# Shaping a nanobody against the flagellar export chaperone FlgN

A lone tyrosine stands among the leucines, isoleucines and charged residues of a largely helical site on FlgN, a flagellar export chaperone from Alteromonadaceae. Our binder is a nanobody of 113 residues.

Target sequence: MSDMRDALNQQQQQLKQLSLVLENELALISARNADALMKLLEDKESLLNDIAEQDRLIARLYPAQEDKHAFEDDIQLIDKLLEECRYRTDINQKAVEQGQLRLAHLRNMIVESRAKESMTYDKTGQTHSGNKGKGISA

Starting nanobody: DVQLQASGGGSVQAGGSLRLSCVASQNISSFMFLGWYRQVPGSQRERVALIYAGIPIYAGSVEGRFTISRDNAKNSIYLQMNNLKPEDSAVYYCRAAGLGEYWGQGTQVTVSS

Co-folded model of the target and the binder:
């Protein structure tokens, strides 16, 4: 097995790992776990740097290859794995946007809850909802 | 967001040559794949040539006749097409792909018998 094929296999494994990191990212975005998400993003950045280094290694190995067509299937698999990473990245971006919308919606519901609690809370002392931009509590 | 602007298409007699250019609005050195695809109406786009980590890869139908290259300083990708045949007639699209994927608007190549 050539050093070139080993390098391509490593990049395939790095992209499979990136896909798993992106899947975990979605879970942490959905759970709104900021501390865990920050740690995962450090791992993601480290992995992206490793992928960039692997690109440079592959570029250094290429001139020595006698049969350049021998690696077409490996490279096509890399393109496919990258497509999966793009798909997951797009999903994660949309999840962040949906979370921002839900936060705005929750903020509005909190305002409504506080308005109702101001009138109802004198009776029970419970959670809040507001109408028309009335105050909020957390 | 990266914009790709394709140019260099035109009409040519069989046996002639054309050079396609694709200029990116941003640095192309970070894209894992840079390439040229072509499409005939009613068919799917097919890969013509690509650069992966400095490795040029060609479809069998164009190998030996087409040469893909890049100029990172000009943010440009090129396709030199020699000994053109009528079956090379298509709209040619450039592509840059990494964690984002971007396509040029296309440039028409027409090869007459």

All structures and binding outcomes here are predictions from computed models, not measurements. Residues are numbered sequentially along each chain, without an antibody numbering scheme. Each mutant is built on and compared with the baseline, the best design so far. The starting nanobody has no reliable placement on the target.

## 1. G100A

Versus the baseline, the G100A mutant is probably a far stronger binder. The new CDR3 alanine only grazes target R86 and S137, too little to explain the gain. Alanine allows fewer backbone conformations than glycine, so it may steady the loop. G100A is carried forward.

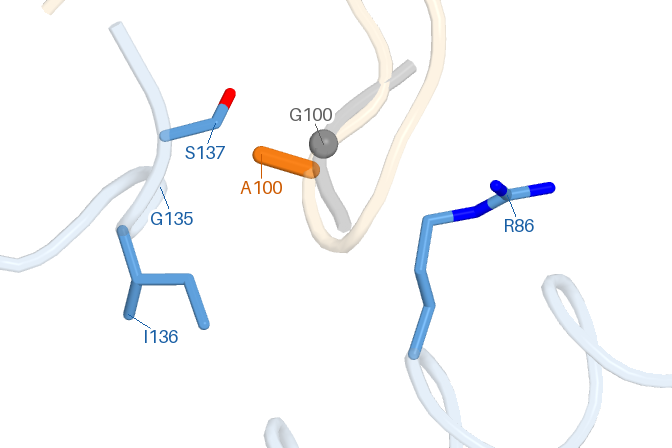
G100A near target R86, G135, I136 and S137, with the old side chain gray, the new one orange and target residues blue. The close-ups each come from a single predicted structure, whose polar contacts are dashed; the text counts only contacts that most of the models share.

## 2. Y52R

With Y52R introduced, predicted affinity falls. The CDR2 tyrosine lies against target L8, I58, I75 and I78 and hydrogen-bonds to Q11. Arginine keeps a bond to Q11 and adds a salt bridge to target D55, but retains only I75 of the hydrophobic group. The pose shifts, and binder M32 leaves target Q11. The salt bridge apparently cannot repay the lost packing, so tyrosine stays.

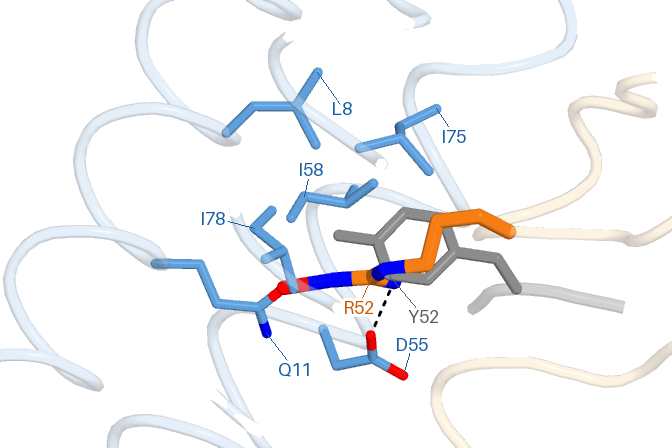
Y52R with target L8, Q11, D55, I58, I75 and I78.

## 3. Y102T

There is reason to expect that Y102T weakens binding. Neither residue at this CDR3 position touches the target steadily, so the contacts do not explain the loss. The edit is dropped.

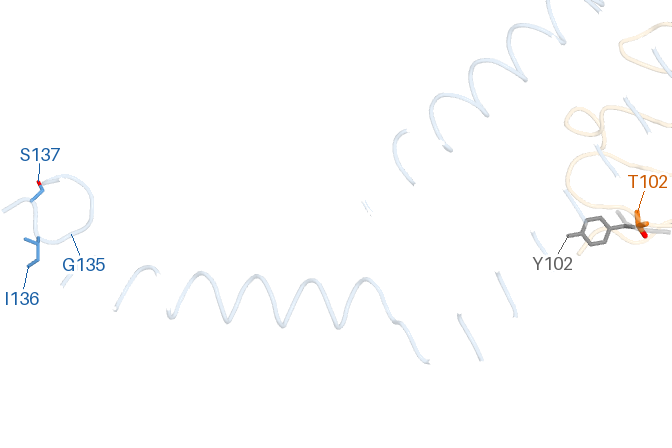
Y102T with target G135, I136 and S137.

## 4. M32V

The M32V edit is predicted to hurt binding badly. In CDR1, methionine reaches target Q11, D55 and L82, whereas the valine mutant cannot be placed reliably. A short, branched side chain may be unable to span the same surface. Methionine stays.

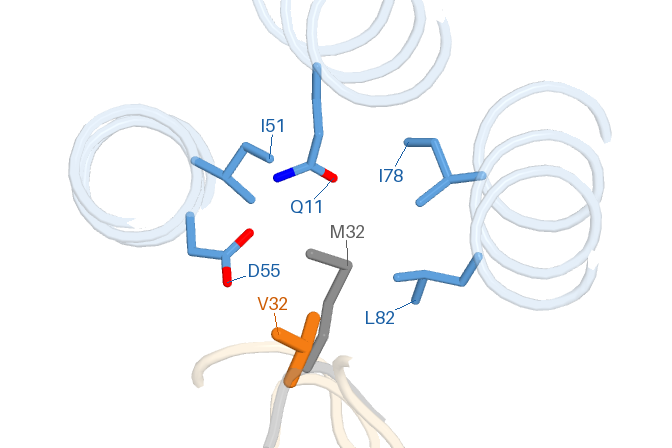
M32V laid onto the baseline pose, with target Q11, I51, D55, I78 and L82.

## 5. A53S

The A53S mutant is classed as about neutral for predicted affinity. The CDR2 alanine brushes target D55, I58 and A59, while serine hydrogen-bonds to D55 in a shifted pose. The bond may only offset the cost of taking polar groups out of water. The baseline keeps alanine.

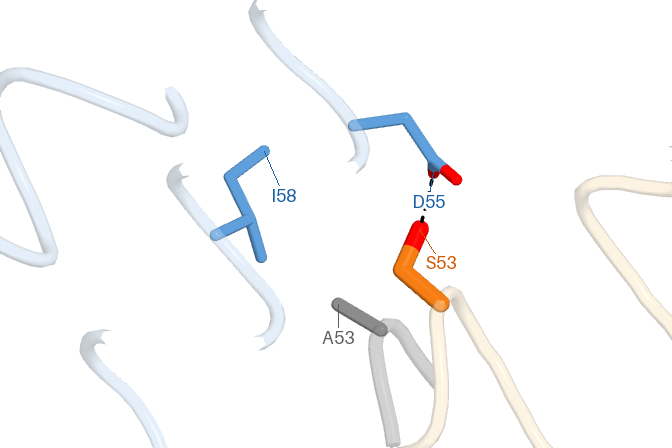
A53S with target D55 and I58.

## 6. F33Y

Against the baseline, F33Y probably gives a far weaker binder. The CDR1 phenylalanine rests on target I75, I78, D79 and L82, and with tyrosine no dependable pose emerges. The added hydroxyl may lack room on this mostly nonpolar patch. The edit is rejected.

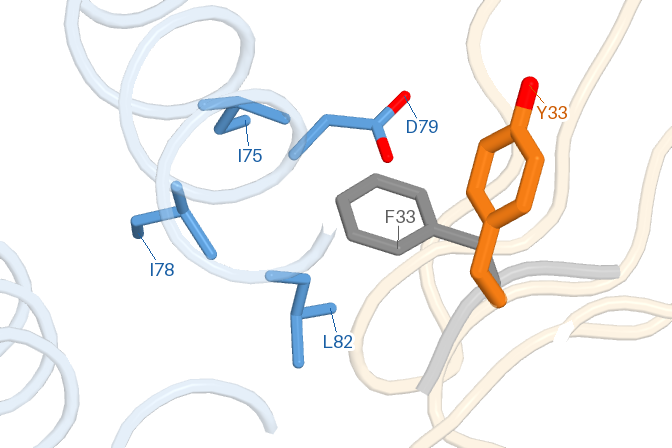
F33Y laid onto the baseline pose, with target I75, I78, D79 and L82.

## 7. F33T

With F33T introduced, computed affinity drops sharply. This mutant also lacks a settled pose. Threonine is probably too small and polar to cover the target surface from I75 to L82. Together with F33Y, this suggests that both size and a nonpolar ring matter, and phenylalanine remains.

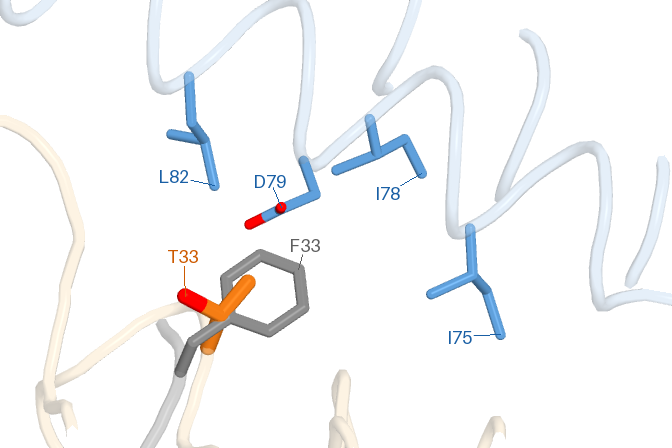
F33T with target I75, I78, D79 and L82.

## 8. Y52E

We can expect Y52E to make binding much weaker. Tyrosine's contacts with target L8, Q11, I58, I75 and I78 give way to an uncertain placement. Glutamate would bring a charge into a hydrophobic patch and, unlike arginine, could be repelled by target D55. The baseline is unchanged.

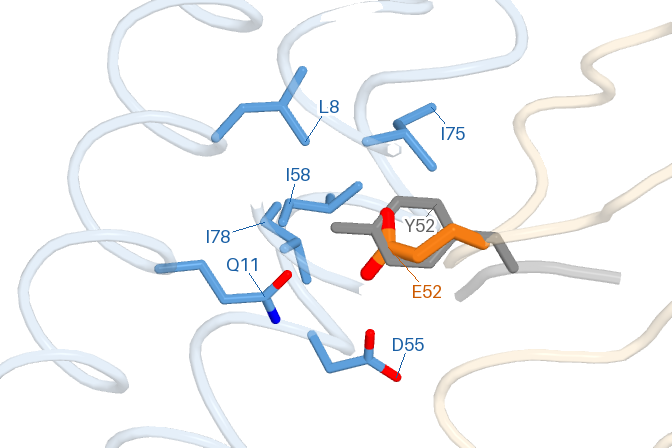
Y52E with target L8, Q11, D55, I58, I75 and I78.

## 9. Y52F

The Y52F edit helps predicted binding. The pose shifts and the hydrogen bond to target Q11 disappears, but the ring still meets L8, I58, I75 and I78. The site seems to value the hydrophobic ring, while burying the hydroxyl may cost more than its bond returns. Y52F joins the baseline.

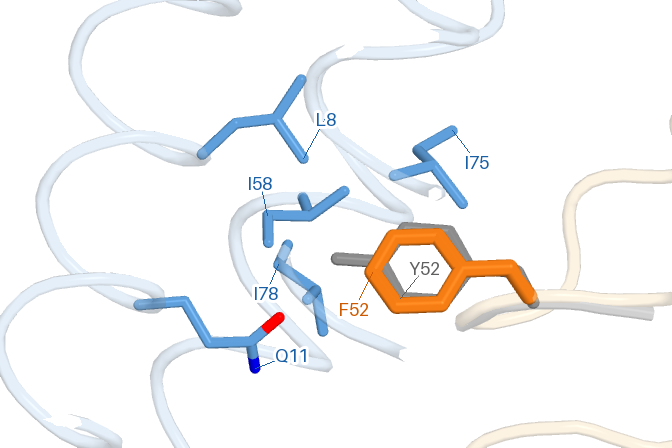
Y52F with target L8, Q11, I58, I75 and I78.

## 10. I55V

The prediction classes I55V as affinity-enhancing. This CDR2 isoleucine contacts target Y62, and the smaller valine meets P63 and K68 as well. Elsewhere, binder F52 gains target Y62 and binder L99 gains target L82. Removing one carbon may let the surfaces settle closer together. I55V is kept.

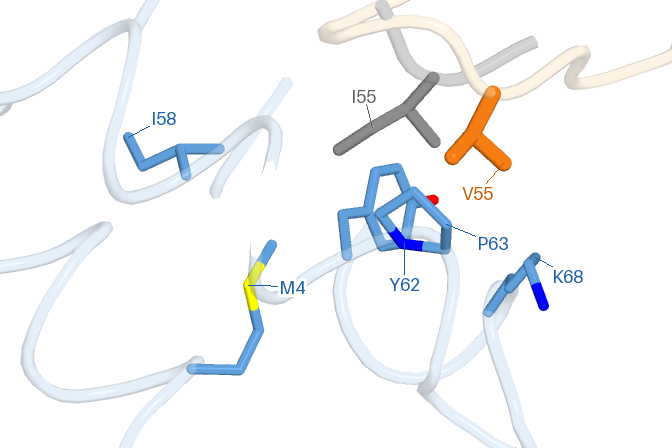
I55V with target M4, I58, Y62, P63 and K68.

## 11. R95E

Relative to the baseline, the R95E mutant probably binds far more weakly. The CDR3 arginine forms a salt bridge with target D79, despite the like charge of target R86 nearby. Glutamate makes no lasting contact. As the pose shifts, binder I57 loses target E72, and framework E63 loses its hydrogen bond to target H69. The salt bridge plausibly anchors the wider interface, and arginine stays.

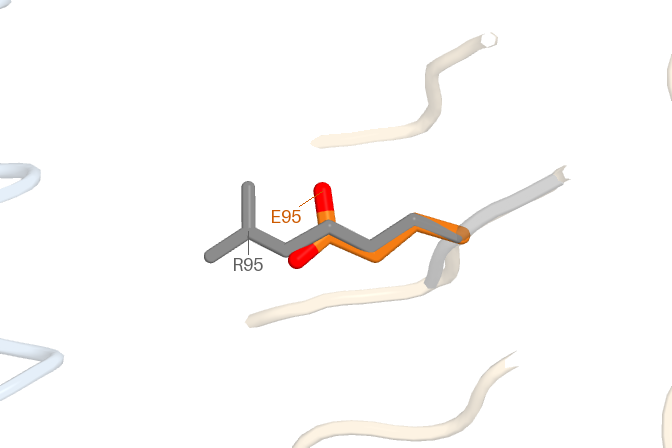
R95E, with the old binder laid onto the new pose and no target residue close enough to draw.

## 12. L99G

With L99G in place, predicted affinity falls steeply. The CDR3 leucine nestles against target L18 and L82, but the glycine mutant finds no convincing pose. Glycine removes the hydrophobic side chain and may also loosen the loop. The edit is discarded.

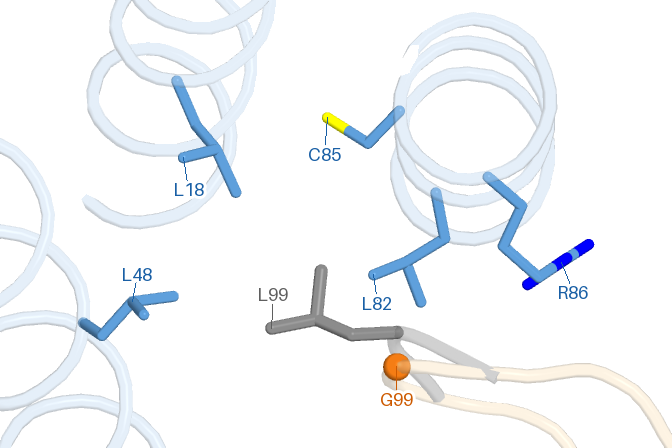
L99G laid onto the baseline pose, with target L18, L48, L82, C85 and R86.

## 13. M32Y and G98W

There is reason to expect that M32Y with G98W makes binding far weaker. In the baseline, binder M32 touches target Q11 and L82, and the backbone of G98 in CDR3 hydrogen-bonds to target R86. The mutant has no reliable pose. Either bulky ring could crowd the interface, and their effects cannot be separated. Neither edit is kept.

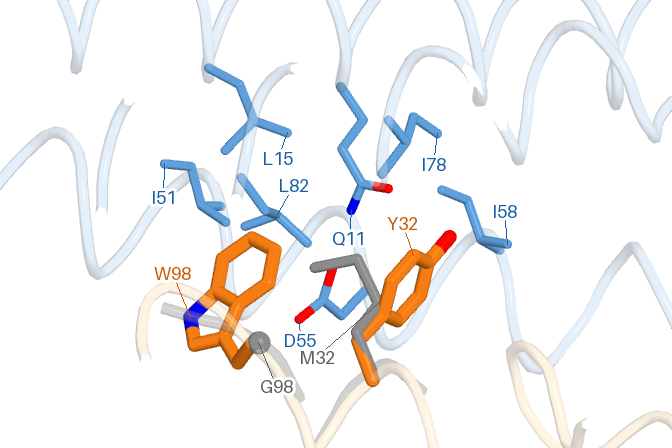
M32Y and G98W laid onto the baseline pose, with target Q11, L15, I51, D55, I58, I78 and L82.

## 14. R95V and L99Y

Together, R95V and L99Y are predicted to hurt binding severely. Valine cannot form the salt bridge to target D79, and tyrosine brings a hydroxyl to the position facing target L18 and L82. The complex can no longer be modelled with confidence. Either edit could be responsible, and both are dropped.

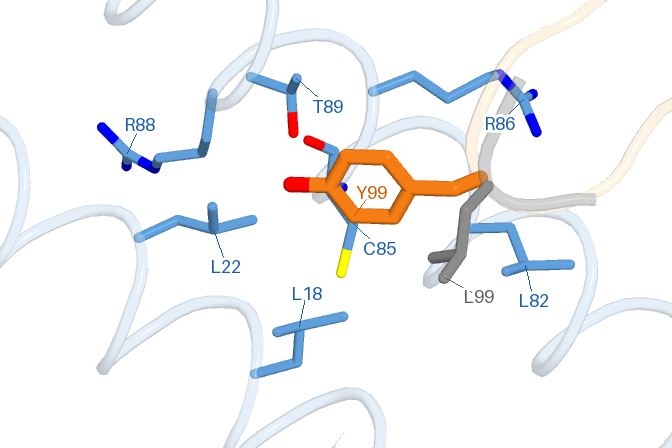
L99Y laid onto the baseline pose, with target L18, L22, L82, C85, R86, R88 and T89.

## 15. F52V

By prediction, F52V is strongly affinity-reducing. Phenylalanine spans target L8, I58, Y62, I75 and I78, whereas valine ends up against L48 and I51 in a different pose. Being hydrophobic is apparently not enough, and the patch seems to need the breadth of a ring. Phenylalanine stays.

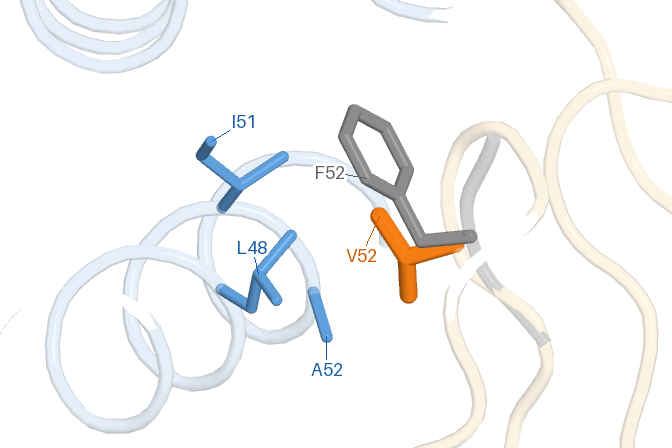
F52V, with the old binder laid onto the new pose, beside target L48, I51 and A52.

## 16. Y58F

Versus the baseline, the Y58F mutant is probably the weaker binder. This CDR2 tyrosine only skims target H69, and phenylalanine has no steady contact. So faint a touch does little to explain the loss. The baseline keeps tyrosine.

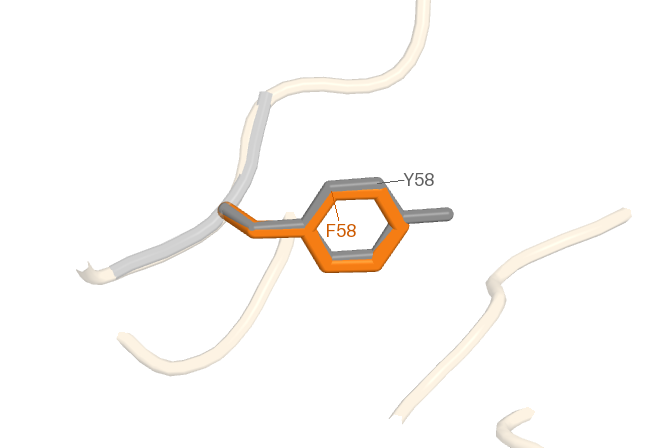
Y58F, with the old binder laid onto the new pose and no target residue near enough to show.

## 17. I57L and L99F

With I57L and L99F introduced, predicted affinity rises. The pose shifts, and CDR2 position 57 trades target Y62 for K68 while keeping E72. At binder position 99, phenylalanine retains target L18 and L82 and adds L15, L48 and I51. Fuller coverage of this hydrophobic patch is an appealing explanation, but neither edit is tested alone. Both enter the baseline.

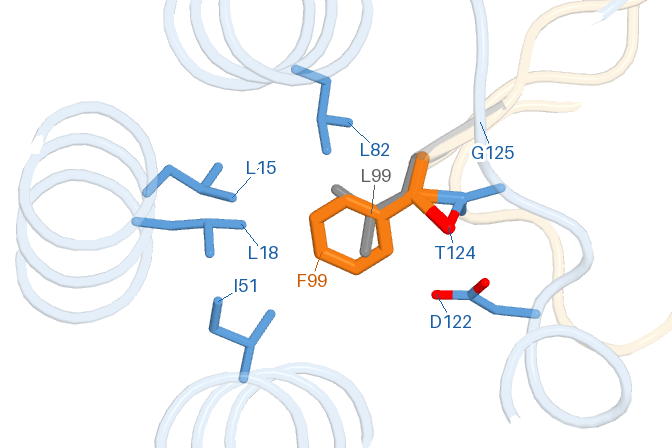
L99F, with the old binder laid onto the new pose, beside target L15, L18, I51, L82, D122, T124 and G125.

## 18. L57Y and Y58F

We can expect L57Y with Y58F to weaken binding greatly. Binder L57 meets target K68 and E72. Tyrosine adds Y62, H69 and I75, and hydrogen-bonds to Y62 and the K68 backbone. However, the pose shifts, binder V55 loses target P63, and binder F58 lacks the light touch on target H69. Y58F is unfavorable alone on an earlier baseline, so the loss cannot be assigned simply to L57Y. More contacts need not mean a better design, and both edits are rejected.

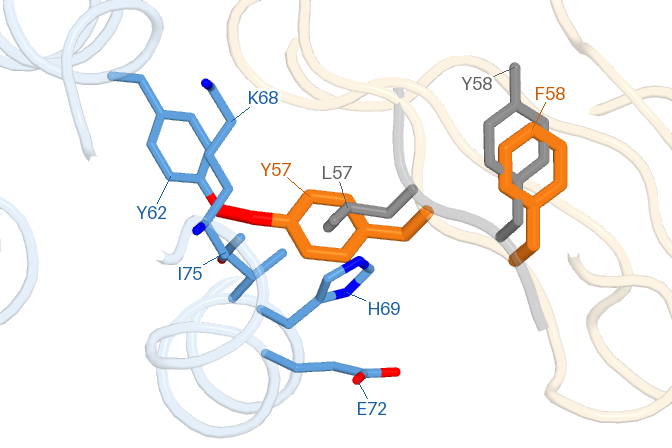
L57Y and Y58F with target Y62, K68, H69, E72 and I75.

## What FlgN wants from a binder

The best design is mutant 17, which carries Y52F, I55V, I57L, L99F and G100A. It has a confidently modelled interface and is predicted to bind far better than the starting nanobody.

Final nanobody: DVQLQASGGGSVQAGGSLRLSCVASQNISSFMFLGWYRQVPGSQRERVALIFAGVPLYAGSVEGRFTISRDNAKNSIYLQMNNLKPEDSAVYYCRAAGFAEYWGQGTQVTVSS

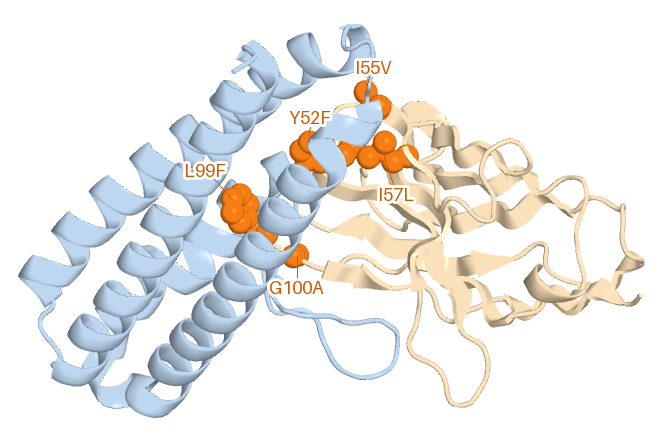
The final complex, with the target pale blue, the binder pale orange and side chains that differ from the start as orange spheres.

The predictions favor phenylalanines on the target's hydrophobic helical surface. Binder F33 covers target I75, I78, D79 and L82, and binder F52 covers target L8, I58, Y62, I75 and I78. Binder F99, adopted together with L57, meets target L15, L18, L48, I51 and L82.

Around these rings, the models favor flexible methionine at binder position 32, a small residue at 53, and valine at 55 beside target Y62, P63 and K68. Binder R95 supplies a positive charge for target D79. The final model also pairs target R86 with binder E101 and the G98 backbone, and target H69 with binder E63, though these contacts are not tested singly. Binder A100, Y58 and Y102 are preferred despite little or no direct contact.

The predictions argue against shrinking binder positions 32, 33, 52 or 99, adding a hydroxyl at 33, placing a charge at 52, or reversing the charge at 95. They favor well-fitted nonpolar packing, with the salt bridge to target D79 preserved, over extra polar contacts.